An exposed strand edge poses a mixed chemical problem: its backbone needs hydrogen-bond partners, while the side chains around it may be greasy, polar or charged. This site on bacterial holo-[acyl-carrier-protein] synthase presented all three kinds to a 71-residue minibinder. All structures and binding outcomes here were computed predictions, not measurements.

Target sequence: MLQIHQGVDIVEVTRFKKVFQKNKDLASDVFTEKERAYCLSRKDPYIHFAGRFAAKEACLKALGMGLSTGIDHTLREIEVLASASGKPVLSVKGWAARTSKRQKINQLTVSISHSANYAVATVILVGNKN

Starting binder: MEKLYAEVEKDSKGNYRVIVYSEDPKNPEKVELTISLDDDDYVLIGFSYGGRPRSATVKKKSGRVYVEILD

Backbone model:
């Protein structure tokens, strides 16, 4: 039986930037080295960081975990990779991967958009239950 | 749905480059992803191929890396 899990998250970029700059551990707690390198290479790094943060939160919500997470290492386990086309690619490992396996997730997609001072992400996870 | 294949190579930084492709000569698209793998890691990756969502698992066990394209 096909099961669809979804999550959405929206991030105010200006507020996120202030939190990011105040918390010296946030970058390494939330973002992988590859994610940081990609975002810092862009013209406006903080909108890209905010988009990735939204994607991670959306993924956790889709897994049923979003409200119980803070800045723990689970967010690093949900990695947004860039493809050559610039389309985001979602990769999960660790706790997120084990939870996905337990829920029999076999497809995951992410979409990230931003406008003005906001970044939004959606995540769809698809699983087959027996 | 088009059958896809994956190759994995370890790069000079110790990361793994996963290359997904089709053997159909009319479909030249390749998806390249760079991931980190520790021993006993299990990674689920969602990507787009040919405009359609596809997924793969990557496992590392006993120093060997296994990739499975999910249908």
């Amino acid at each position: 039986m096909l099961q669809i899990h979804q999550g959405v998250d929206i991030v105010e970029v200006t507020r996120f930037k202030k939190v990011f700059q105040k918390n010296k551990d946030l970058a390494s707690d939330v973002f992988t080295e590859k994610e940081r390198a990609y975002c810092l290479s862009r013209k406006d790094p903080y909108i890209h960081f905010a988009g990735r943060f939204a994607a991670k939160e959306a993924c956790l919500k889709a897994l049923g975990m979003g409200l119980s997470t803070g800045i723990d290492h689970t967010l690093r386990e949900i990695e947004v990779l860039a493809s050559a086309s610039g389309k985001p690619v979602l990769s999960v490992k660790g706790w997120a991967a084990r939870t996905s396996k337990r829920q029999k997730i076999n497809q995951l997609t992410v979409s990230i958009s931003h406008s003005a001072n906001y970044a939004v992400a959606t995540v769809i996870l698809v699983g087959n239950k027996n | 749905m088009e059958k896809l294949y994956a190759e994995v190579e370890k790069d000079s930084k110790g990361n793994y480059r996963v290359i997904v492709y089709s053997e159909d000569p009319k479909n030249p698209e390749k998806v390249e992803l760079t991931i980190s793998l520790d021993d006993d890691d299990y990674v689920l990756i969602g990507f787009s191929y040919g405009g359609r969502p596809r997924s793969a698992t990557v496992k590392k066990k006993s120093g060997r890396v296994y990739v499975e394209i999910l249908d």

The binder's fourth strand paired with the target through backbone hydrogen bonds, Leu44 to target Val92 and Gly46 to target Leu90. Each design was compared with the baseline, the best design up to that point. Residues belong to the binder unless marked as the target's.

## Design 1

Leu44 to Phe and Ser48 to Pro altered the pairing strand, where leucine lay against target Val92 and Leu108 and serine grazed target Lys87. The design came out far behind in the prediction, with no reliable placement. Proline lacks a backbone NH and may have disrupted the strand, though phenylalanine's bulk could also have contributed.

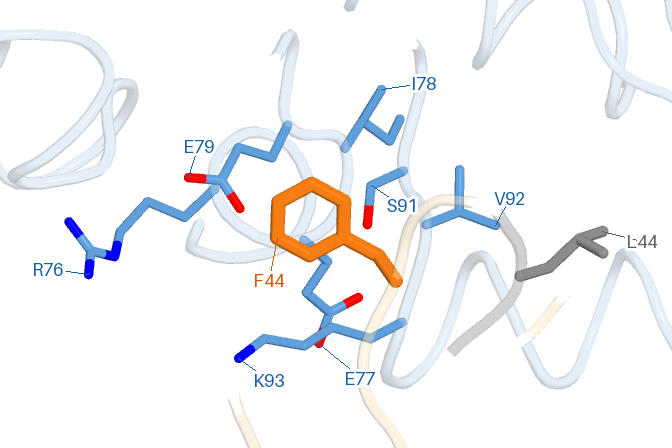
Leu44 to Phe, overlaid on the earlier pose near target Glu79 and Val92, with the old side chain gray, the new orange and target residues blue. Only one of the repeated predictions is pictured each time, with dashes for its possible hydrogen bonds; the text follows the consensus of the predictions, so the two can differ.

## Design 2

Leu33 to Phe changed a third-strand contact with target Val89, and Leu70 to Ile a loop contact with target Asn106. The pair was predicted to improve binding greatly and entered the baseline. Phe33 reached both target Leu81 and Val89, while Ile70 moved to target Gln107. Broader hydrophobic coverage plausibly helped, but neither mutation was tested alone.

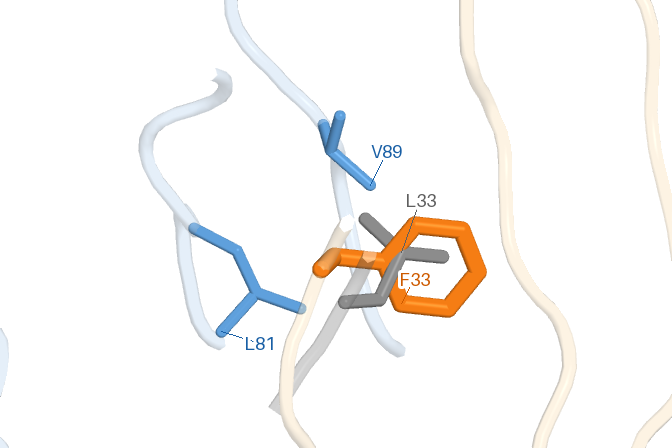
Leu33 to Phe beside target Leu81 and Val89.

## Design 3

Ile35 to Val shortened a loop residue that skimmed target Lys34, Leu81 and Ser91; Ile70 to Thr changed the contact with target Gln107. This was a much poorer predicted binder. Thr70 added a hydrogen bond to target Asn106's backbone, but Phe33 left target Leu81, perhaps a costlier loss.

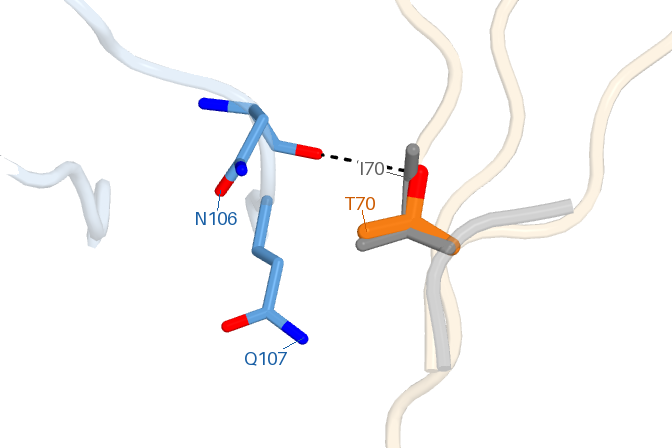
Ile70 to Thr beside target Asn106 and Gln107.

## Design 4

Thr34 to Gln altered a loop residue brushing target Lys34 and Leu81. Ser55 to Leu, on the fifth strand, replaced a hydroxyl bonded to target Leu108's backbone. Together they were predicted to destabilize the complex severely. Leu55 rested against target Asn106 and Leu108, probably a poor exchange for that hydrogen bond.

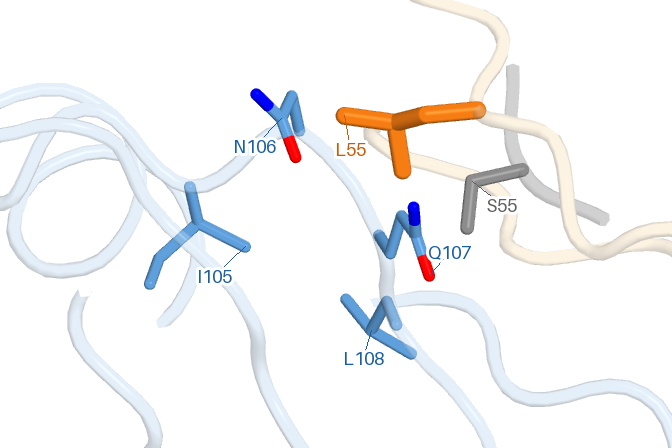
Ser55 to Leu near target Asn106, Gln107 and Leu108.

## Design 5

The mutations were Phe33 to Tyr, Ser36 to Ala and Leu44 to Gln. Phe33 had covered target Leu81 and Val89, loop residue Ser36 had hydrogen-bonded to target Lys93, and Leu44 had touched target Asn106 and Leu108. The variant was predicted to bind far more weakly. Tyr33 traded target Leu81 for Ser83, Ala36 lost steady contact, and Gln44 bonded to target Ser100 and Ile105. Those bonds may not have repaid stripping water from an amide.

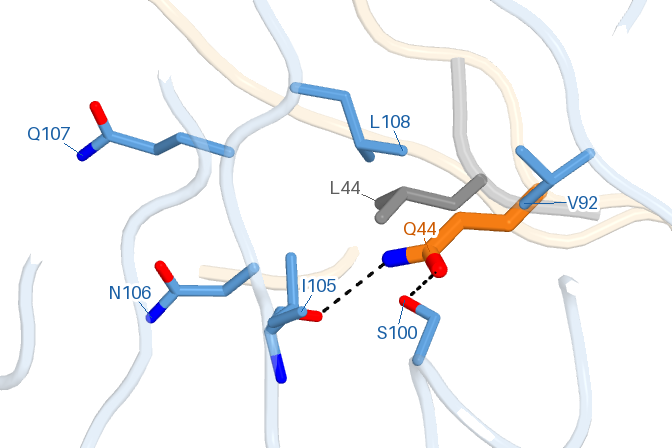
Leu44 to Gln among target Val92, Ser100, Ile105 and Leu108.

## Design 6

Tyr42 to Leu removed a fourth-strand ring lying on target Ala97 and Lys101, while Leu44 to Ile reshaped the contact with target Asn106 and Leu108. In the prediction, this fell far behind. Leu42 kept only target Lys101, and Ile44 exchanged target Asn106 for Ala97. Branching nearer the backbone may have fitted less well.

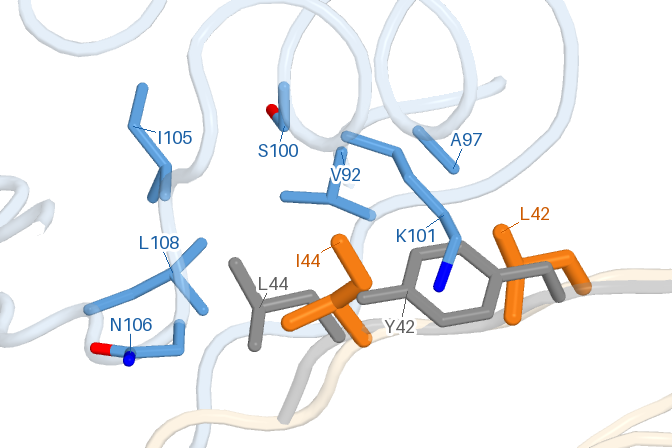
Leu44 to Ile and Tyr42 to Leu near target Ala97, Lys101 and Leu108.

## Design 7

Ile35 to Pro changed the loop residue lightly touching target Lys34, Leu81 and Ser91. It was predicted to stabilize the complex and was carried forward. Pro35 settled on target Leu81, Ser36 switched from target Lys93 to Glu79, and Asn15 bonded to target Lys34. Proline's restricted backbone probably held the loop in a useful shape.

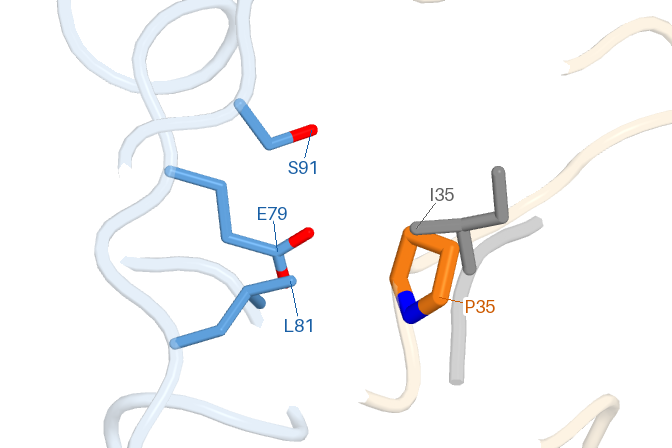
Ile35 to Pro beside target Glu79, Leu81 and Ser91.

## Design 8

Thr34 to Val removed a hydroxyl beside target Lys34, and Ile45 to Thr added one where the pairing strand met target Ser91. The combination was predicted to impair binding sharply. No dependable pose emerged, so contacts could not explain why.

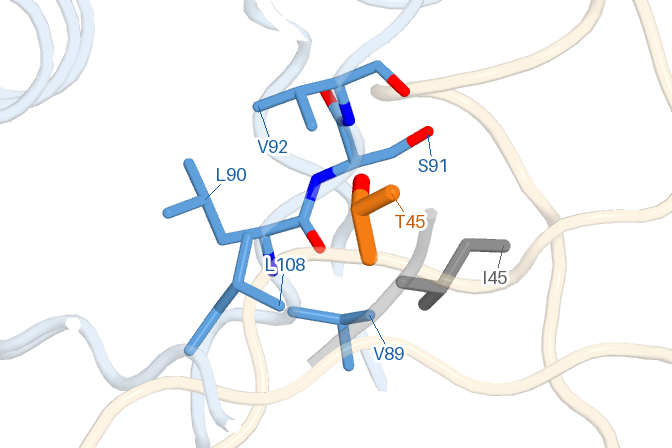
Ile45 to Thr, overlaid on the earlier pose near target Val89 and Ser91.

## Design 9

Pro35 to Ile reverted the residue on target Leu81, and Val43 to Ile enlarged one against target Lys93. The result was a poorer predicted binder. Ile43 additionally reached target Ser91, but the bonds from Ser36 to target Glu79 and Asn15 to target Lys34 vanished, consistent with proline having organized the loop.

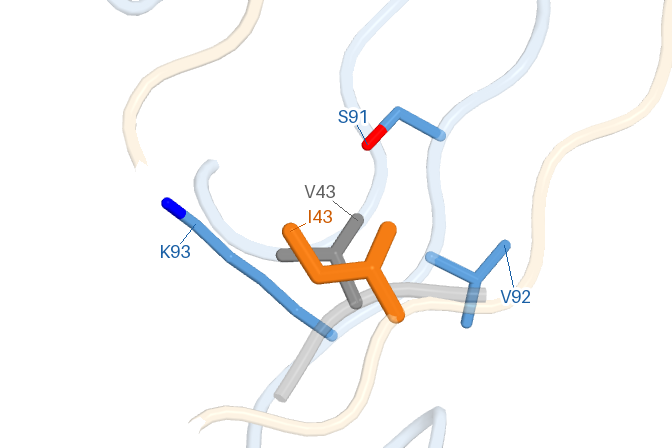
Val43 to Ile beside target Ser91 and Lys93.

## Design 10

Ser36 to Asp, Tyr42 to Phe and Ser55 to Val changed the partners of target Glu79, Ala97 and Asn106, respectively. Much weaker binding was predicted. Phe42 and Val55 made wider packing contacts, but both serines' hydrogen bonds disappeared. Asp36 may also have been repelled by target Glu79.

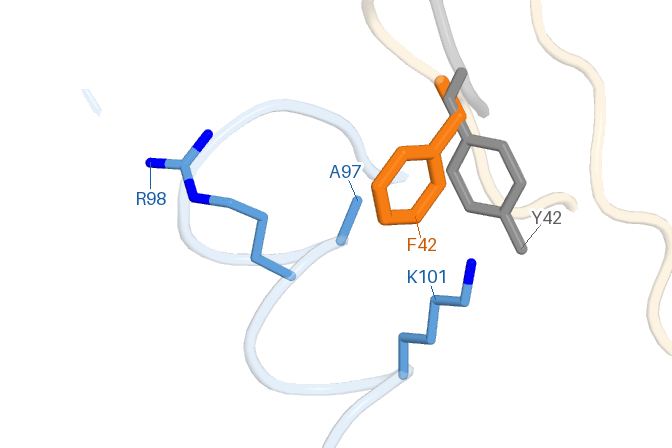
Tyr42 to Phe beside target Ala97, Arg98 and Lys101.

## Design 11

Leu44 to Val shortened the side chain on target Val92 and Leu108, while Gly46 to Leu added one opposite target Leu90. The prediction put this far behind the baseline. Backbone pairing survived, and Leu46 took over target Leu108 from position 44. The redistributed bulk may have suited the surface poorly.

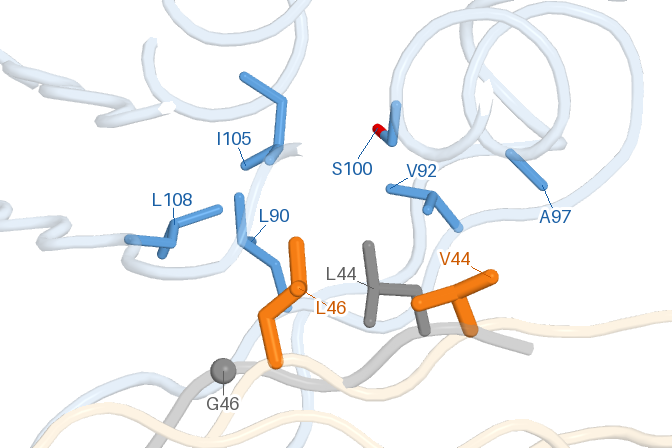
Leu44 to Val and Gly46 to Leu near target Leu90, Val92 and Leu108.

## Design 12

Ser36 to Trp, Tyr42 to Asp and Leu44 to Tyr replaced residues contacting target Glu79, Ala97 and the Val92/Leu108 pair, respectively. The set was predicted to destabilize the complex greatly. The binder could not be placed with confidence, possibly because two large rings crowded the interface.

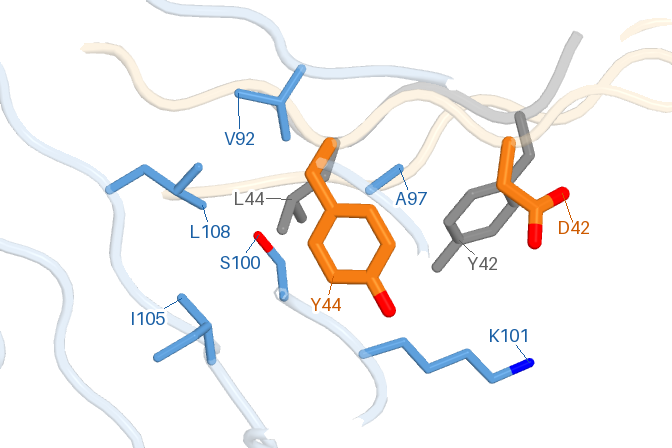
Leu44 to Tyr and Tyr42 to Asp near target Val92, Ala97 and Leu108.

## Design 13

Ser36 to Lys replaced the hydrogen-bond partner of target Glu79, and Ile45 to Val trimmed the residue on target Ser91. This design was predicted to bind more weakly. Lys36 formed no salt bridge with target Glu79, instead bonding through its backbone to target Lys93, and Val45 made only glancing contacts. Disrupted loop bonding was a likely cost.

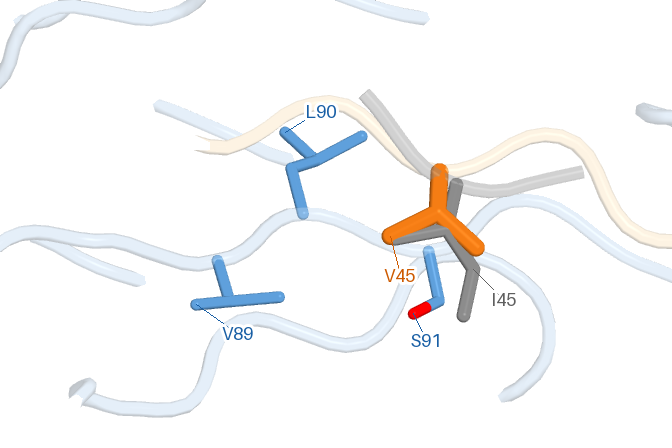
Ile45 to Val beside target Val89, Leu90 and Ser91.

## Design 14

Asn15 to Asp altered the second-strand residue bonded to target Lys34. Tyr42 to Glu and Ile45 to Val changed contacts with target Ala97 and Ser91. The design came out ahead in the prediction, and all three joined the baseline. Asp15 formed a salt bridge with target Lys34, while Glu42 and Val45 hardly touched the target. The charge pair was a plausible cause, though it was not isolated.

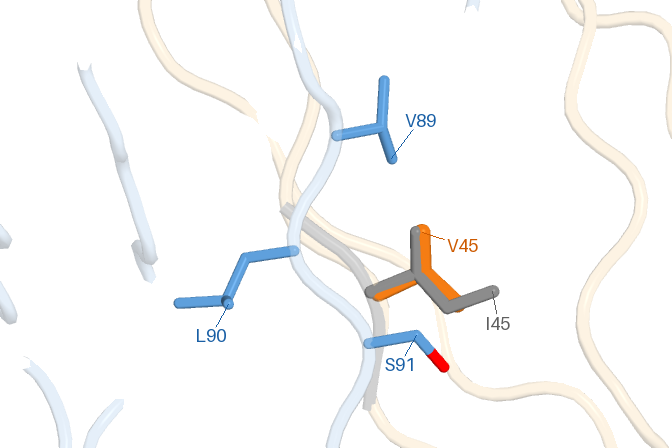
Ile45 to Val near target Val89, Leu90 and Ser91.

## Design 15

Glu42 to Asp shortened a side chain grazing target Val92, Lys93 and Ala97. Predicted binding was essentially unchanged, and Glu42 stayed. Asp42 was similarly peripheral, which probably made the acid's length unimportant.

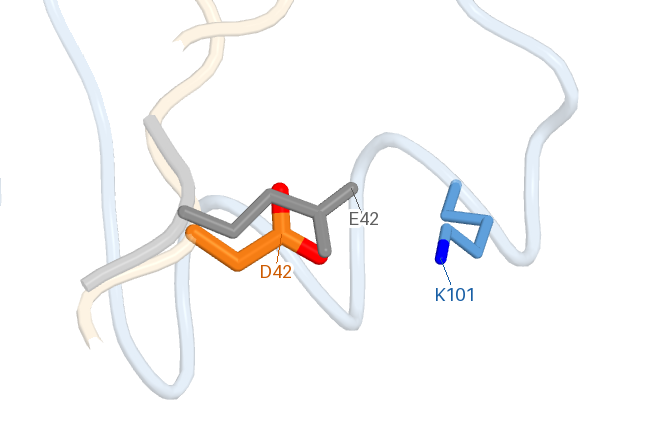
Glu42 to Asp near target Lys101.

## Design 16

Leu44 to Tyr, Phe47 to Ile and Ser55 to Asn came together. Leu44 had rested on target Val92 and Leu108, Phe47 had brushed the latter, and Ser55 had bonded to target Asn106's backbone. The mutations were predicted to impair binding. Asn55 preserved that bond, but Tyr44 left target Leu108 for Ala97, suggesting a poorer fit than leucine's.

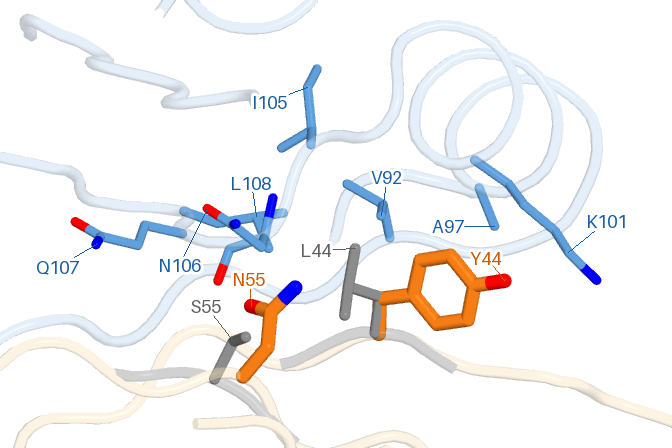
Leu44 to Tyr and Ser55 to Asn near target Val92, Ala97, Asn106 and Leu108.

## The final baseline

Design 14 was the best overall, a far better predicted binder than the start. It carried Asn15 to Asp, Leu33 to Phe, Ile35 to Pro, Tyr42 to Glu, Ile45 to Val and Leu70 to Ile, and its interface was modelled with confidence.

Final binder: MEKLYAEVEKDSKGDYRVIVYSEDPKNPEKVEFTPSLDDDDEVLVGFSYGGRPRSATVKKKSGRVYVEIID

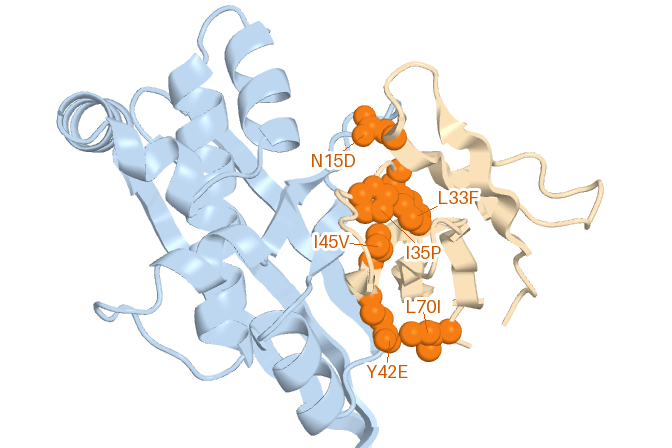
The final complex, with the target pale blue, the binder pale orange and side chains differing from the start as orange spheres.

The predictions favored a strand paired to target Val92 and Leu90 through positions 44 and 46, with leucine at 44 reaching target Leu108. Around it, they favored small hydrogen-bonding side chains, Ser36 for target Glu79 and Ser55 for target Asn106's backbone, and proline at 35, the only gain traced to a single mutation. Acids met the target's lysines, Asp15 at Lys34 and Asp38 and Asp41 at Lys93, while Val43 and Pro53 lay against target Lys93 and Gln107. Phe33 and Ile70 were favored as a pair, although their early packing contacts did not persist, and position 42 needed no ring.

Every design that replaced Leu44, Ser36 or Ser55, added bulk at 46 or put proline in the pairing strand fell behind in the prediction. Those mutations always had company, so their individual costs remained uncertain, but the pattern argued against trading well-placed hydrogen bonds for extra hydrophobic contact.